# Shaping a nanobody against a Ruminococcus antitoxin

A tryptophan in a loop between helices marks this site on the target, the Xre domain antitoxin component of a Ruminococcus toxin-antitoxin system. Every structure and verdict on binding here comes from computation, not experiment.

Target: MIDFNTFCTLYEDAKACDSEVKYVMERGWQEWMSEIADTDKIADVLRRIYTMANEGFAAVVRQYKNMRQMCQLLGIPYSTAQKWSLGKQKPASYLLMLMVYATVNYDKMQK

Starting nanobody: ELQLVESGGGLVQAGGSLTVSCAASGDTSGFHFWGWSRQAPGKERELVAVIFGRRTALYADTVKGRFTISRDNAKNTLYLQMNSLKPEDTAMYYCSARRFRGGKPEVHWGQGTQVTVSG

Numbering is sequential along each chain, not by an antibody scheme. Each round makes replacements in the baseline, the best nanobody so far, and they carry forward only if the variant outperforms it.

## The CDR loops across the site

Q: What do Phe33→Tyr, Thr56→Leu, Leu58→Ile and Gly102→Thr do together?

A: They underperform in silico. In the baseline, binder Phe33 meets target Trp29, binder Thr56 hydrogen-bonds to target Asp40, and binder Leu58 rests on target Val24 and Arg47. The variant cannot be placed reliably. Leucine lacks threonine's hydroxyl, which may matter, but no replacement is isolated.

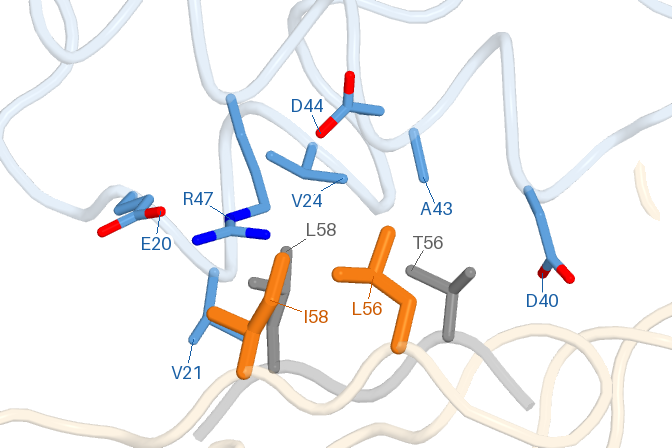
Leu58→Ile and Thr56→Leu, old side chains gray and new orange, with target Val24, Asp40 and Arg47 in blue. Throughout, dashed lines are the polar contacts of just the one model drawn; the discussion ignores those that don't recur across predictions.

Q: How does Phe100→Trp in CDR3 fare?

A: It roughly ties by the score and is not kept. The larger ring retains target Trp29 and Glu31 and reaches Gln30, without evident benefit.

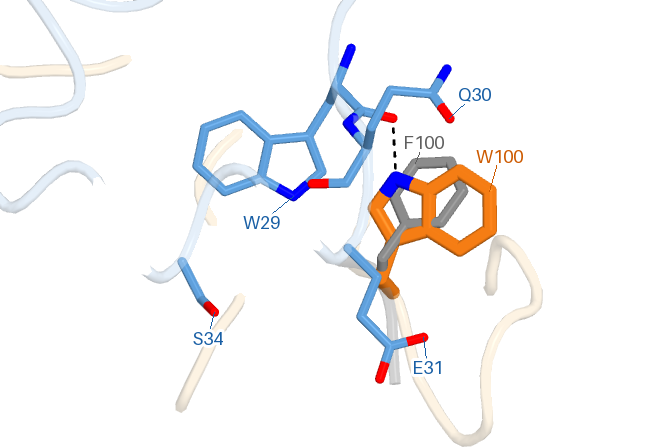
Phe100→Trp beside target Trp29, Gln30 and Glu31.

Q: What about Arg98→Thr in the same loop?

A: The variant is inferior by the score. The binder's arginine lies against target Met25 and hydrogen-bonds to its backbone. Threonine may be too short to do so, but its modelled placement is too uncertain to show the cause.

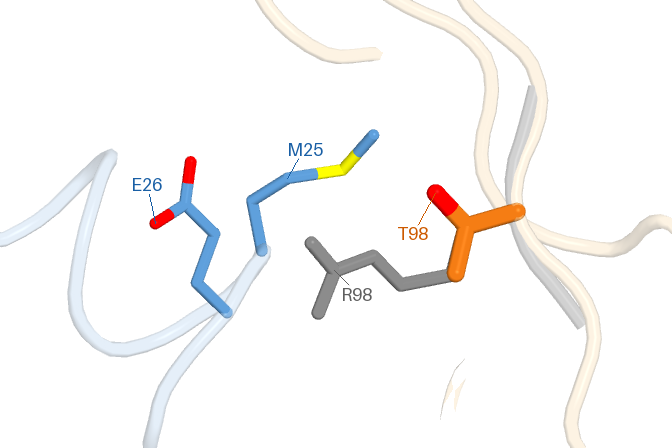
Arg98→Thr, overlaid on the baseline pose, near target Met25 and Glu26.

Q: What follows from His32→Tyr, Arg55→Met, Leu58→Phe and Phe100→Trp?

A: This set is far superior by the score and becomes the baseline. Binder Phe58 keeps target Val24 and Arg47 and adds Glu20, Val21 and Ala43, suggesting that a ring covers these helices better than leucine. Binder residue 32 moves from target Thr39 to Trp29, which binder Trp100 also touches and Phe33 leaves. Target Asp40 gains a backbone hydrogen bond with binder Met55 and a salt bridge with binder Arg54, while the backbone of binder Ala57 bonds to target Arg47. Credit belongs to the set.

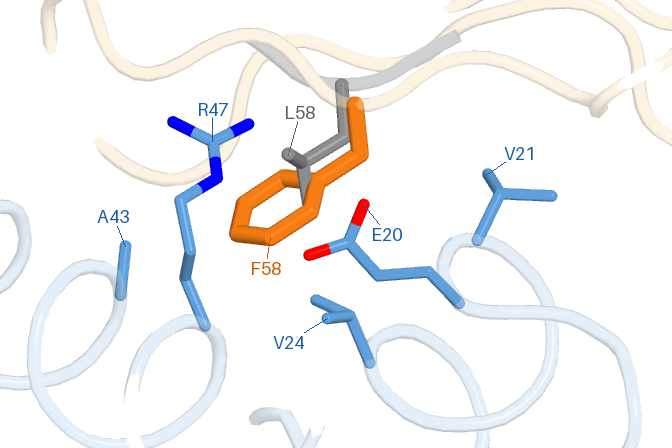
Leu58→Phe among target Glu20, Val21, Val24, Ala43 and Arg47.

## CDR2 and the target helices

Q: What does Phe58→Ser do?

A: It underperforms the baseline in silico. Serine only grazes target Val21, the binder shifts, and its Phe52 loses target Thr39 and Ile42. New contacts elsewhere apparently cannot make up for the ring's broad nonpolar surface.

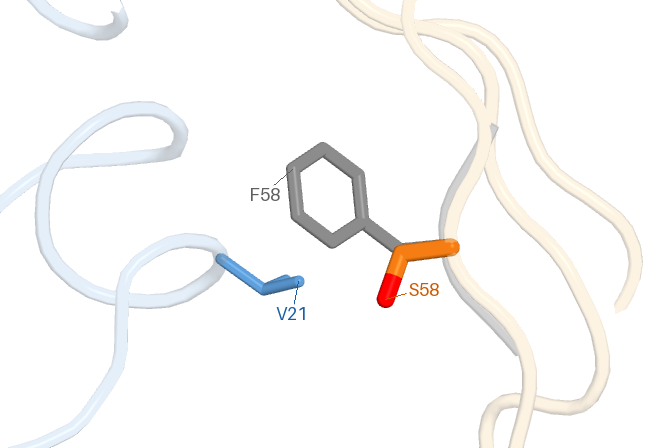
Phe58→Ser near target Val21, with the old binder overlaid on the new pose.

Q: And Ala57→Trp, next door?

A: By the score, it is far inferior. Binder Ala57 bonds to target Arg47 through its backbone, and with tryptophan no dependable complex emerges. The bulk may disturb how this stretch of CDR2 lies.

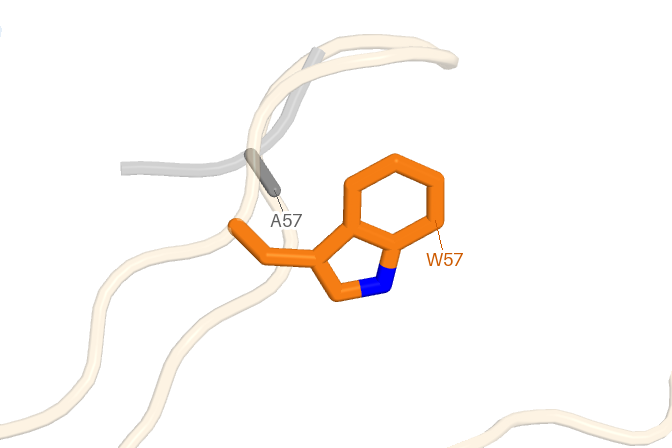
Ala57→Trp, with no target residue near enough to draw.

Q: How do Met55→Lys and Arg99→Phe perform?

A: They outperform the baseline in silico, and both carry forward. Binder residue 55 keeps its backbone bond to target Asp40, binder residue 99 still has no lasting contact, and binder Phe52 gains target Leu46. Lysine's positive charge may suit the acidic surroundings, though the contacts explain little.

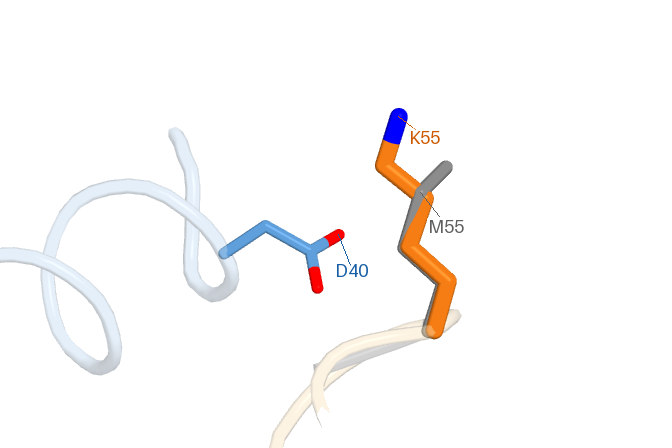
Met55→Lys beside target Asp40.

Q: What comes of Gly53→Leu, Lys55→Arg, Phe58→Ser and Arg98→Gly?

A: They underperform heavily in silico. The binder has no trustworthy placement. Serine at 58 already costs something alone, and leucine may crowd target Thr39 and Asp40, which binder Gly53 just brushes. The effects cannot be separated.

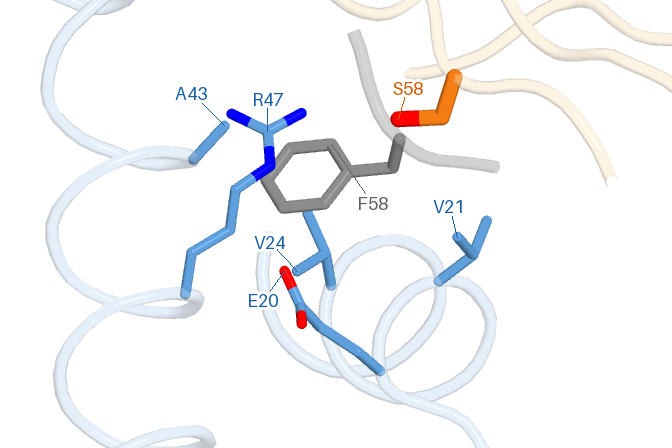
Phe58→Ser with target Glu20, Val21, Val24, Ala43 and Arg47.

Q: Where do Phe33→Trp and Arg54→Asn rank?

A: The pair is inferior by the score. Binder residue 33 keeps target Met25 but loses Val24 and Gly28. Asparagine swaps the salt bridge with target Asp40 for a hydrogen bond, and binder Thr56 loses a hydrogen bond to that aspartate. Either replacement could be responsible.

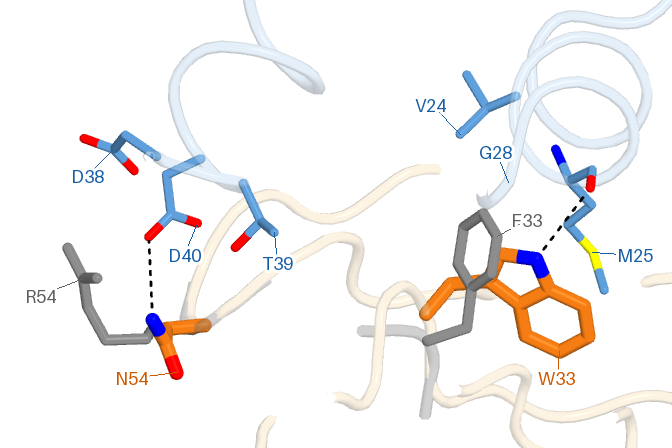
Phe33→Trp and Arg54→Asn with target Val24, Met25, Gly28 and Asp40.

Q: What happens with Gly53→Thr and Phe58→Glu?

A: The result is far inferior by the score. Its binding geometry is unresolved. In the baseline pose, glutamate would bring negative charge near target Glu20 and the nonpolar Val21 and Val24, while threonine might crowd target Asp40.

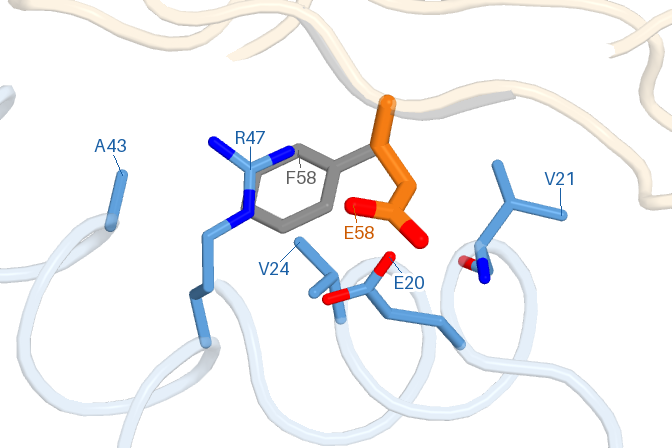
Phe58→Glu, overlaid on the baseline pose, with target Glu20, Val21, Val24 and Arg47.

## Around target Met25, Gly28 and Trp29

Q: How do Tyr32→Asn, Phe33→Tyr, Phe52→Ile and Tyr59→Val fare?

A: They underperform by a wide margin in silico. Binder Ile52 keeps target Val24, Gly28 and Ile42 but gives up Met33, Thr39, Ala43 and Leu46. Binder Asn32 bonds to the backbone of target Gly28 but leaves Trp29, which binder Tyr33 now meets. The nanobody shifts, and its framework Leu47 loses target Val21, Lys22 and Met25. Reduced nonpolar packing is a plausible cause.

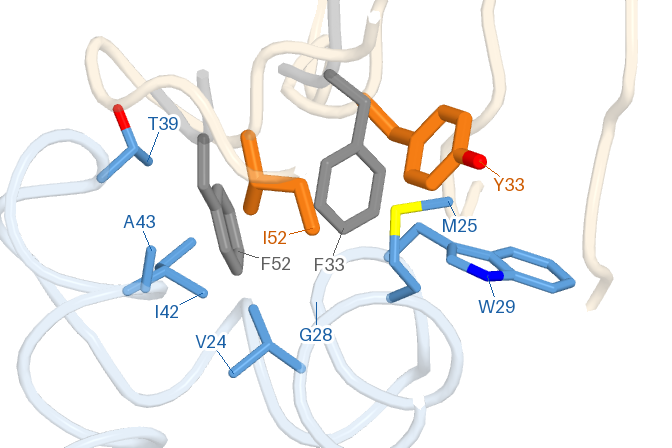
Phe52→Ile and Phe33→Tyr with target Val24, Met25, Trp29 and Ile42.

Q: What does Arg98→Gly do alone?

A: It is superior by the score and joins the baseline. Glycine gives up the hold on target Met25 and only skims Trp29, while binder Tyr32 gains target Thr39 and a hydrogen bond to the backbone of target Gly28. Binder Phe33 and Phe52 shed some packing. Glycine may give the loops room to settle. Threonine underperformed here on an earlier baseline, so shortening alone is no explanation.

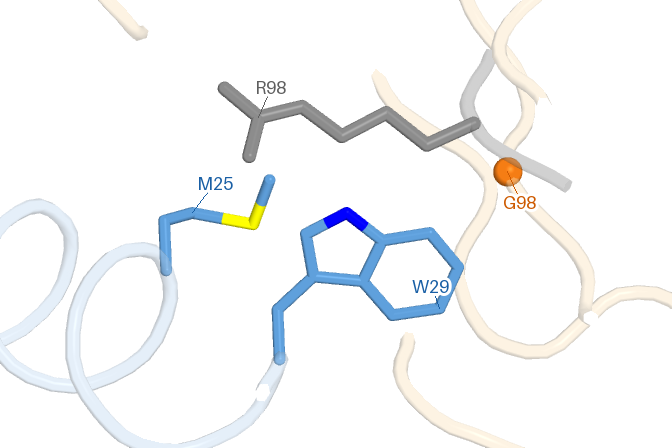
Arg98→Gly near target Met25 and Trp29.

Q: What results from Tyr32→Phe, Phe33→His, Phe52→Trp and Phe58→Leu?

A: The score rates them far inferior. Without its hydroxyl, binder residue 32 loses the bond to target Gly28, and binder Leu58 misses target Glu20 and Ala43. The links from binder Ala57 to target Arg47 and binder Lys64 to target Glu20 also disappear. Binder Trp52 adds a bond to the backbone of target Thr39, apparently too little to compensate.

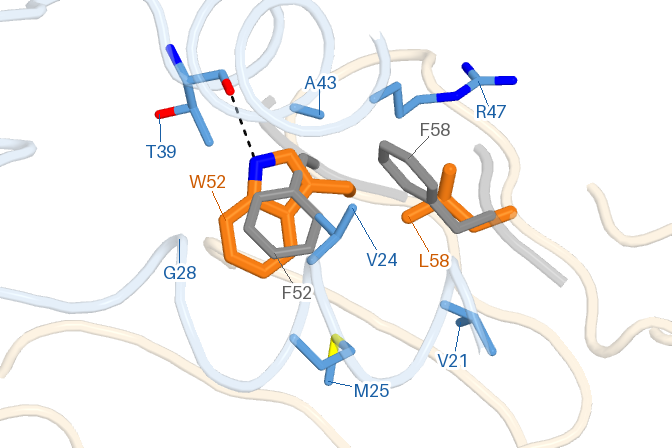
Phe52→Trp and Phe58→Leu with target Val21, Val24, Thr39 and Arg47.

## CDR1 and the interface rim

Q: What about Tyr32→Arg, Gly53→Val, Tyr59→Lys and Gly103→Ser?

A: In silico, this round underperforms sharply. No reliable arrangement is predicted. It removes the binder ring lying against target Gly28, Trp29, Thr39 and Ile42. The other replaced residues touch the target only lightly, but any could contribute.

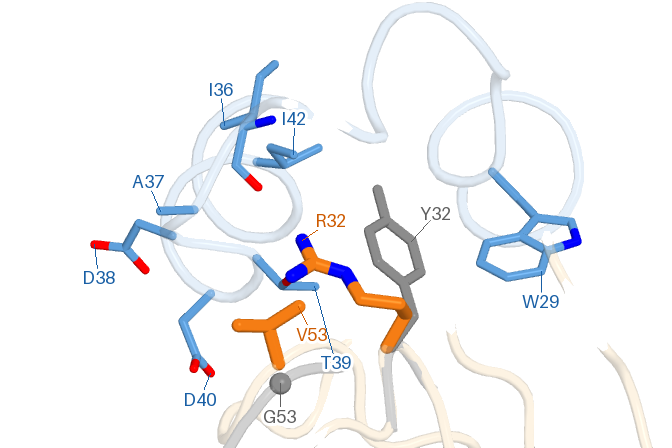
Tyr32→Arg and Gly53→Val, overlaid on the baseline pose, with target Trp29, Thr39, Asp40 and Ile42.

Q: How does Tyr59→Asn compare?

A: It is far inferior by the score. Binder Tyr59 merely brushes target Val21, and asparagine makes no stable contact, so direct contacts hardly explain the drop. Elsewhere, binder Tyr32 moves its bond from target Gly28 to Val24, and binder Leu47 and Val50 lose target Lys22 and Met25, respectively. The tyrosine may support the binding surface indirectly.

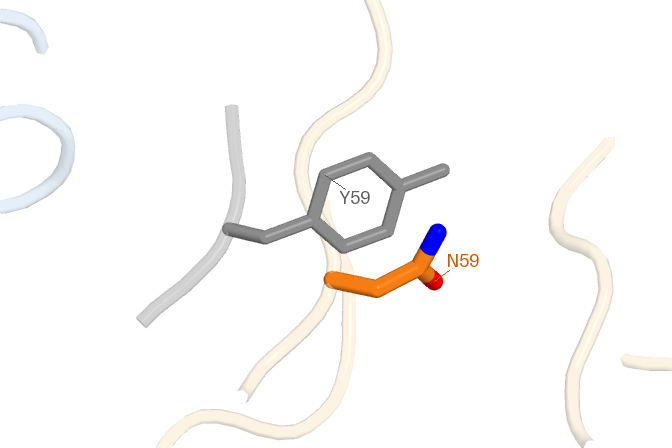
Tyr59→Asn, with no target residue close enough to show.

Q: What do Tyr32→Trp, Phe58→Tyr, Gly103→Glu and Glu106→Val bring?

A: They underperform greatly in silico. Binder Trp32 packs widely and bonds to the backbones of target Val24 and Met25, but binder Tyr58 retains only target Val21. Binder Leu47 and Val50 both lose target Met25, while the CDR3 replacements make little contact. Gains at one ring may come at the expense of the remaining surface.

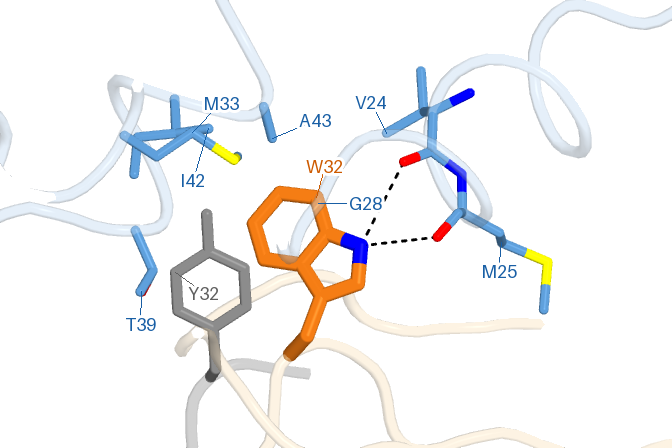
Tyr32→Trp among target Val24, Met25, Gly28, Thr39 and Ile42.

## The whole interface

The best design, far superior to the start by the score, carries His32→Tyr, Arg55→Lys, Leu58→Phe, Arg98→Gly, Arg99→Phe and Phe100→Trp.

Its sequence: ELQLVESGGGLVQAGGSLTVSCAASGDTSGFYFWGWSRQAPGKERELVAVIFGRKTAFYADTVKGRFTISRDNAKNTLYLQMNSLKPEDTAMYYCSAGFWRGGKPEVHWGQGTQVTVSG

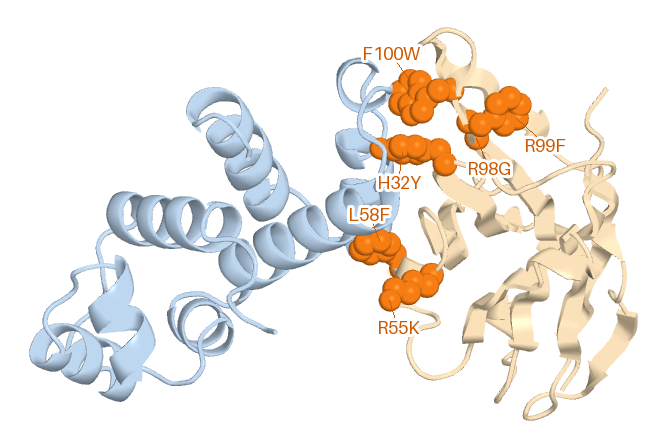
The final complex, target pale blue and binder pale orange, with side chains that differ from the start as orange spheres.

The predictions favor aromatic cover over the target's helices: binder Phe58 on target Val21, Val24 and Ala43, binder Phe52 on target Val24, Met25 and Thr39, and binder Tyr32 bonding to target Gly28. Binder Leu47 and Val50 add nonpolar packing on target Met25, while binder Phe33, Trp100 and Pro105 surround target Trp29. Phenylalanine at binder position 100 does about as well in the starting design.

Polar links complete the predicted interface. Binder residues 54 to 57 offer backbone bonds to target Asp40 and Arg47, helped by the hydroxyl of binder Thr56, and binder Lys64 and Lys104 pair with target Glu20 and Glu31, respectively.

On the binder, the predictions favor keeping Tyr59 and, in this setting, Gly98, and avoiding bulk at 57 or a small polar residue at 58. Larger residues at 53 and losing the charge at 54 also look unfavorable, though those are tested only in combination.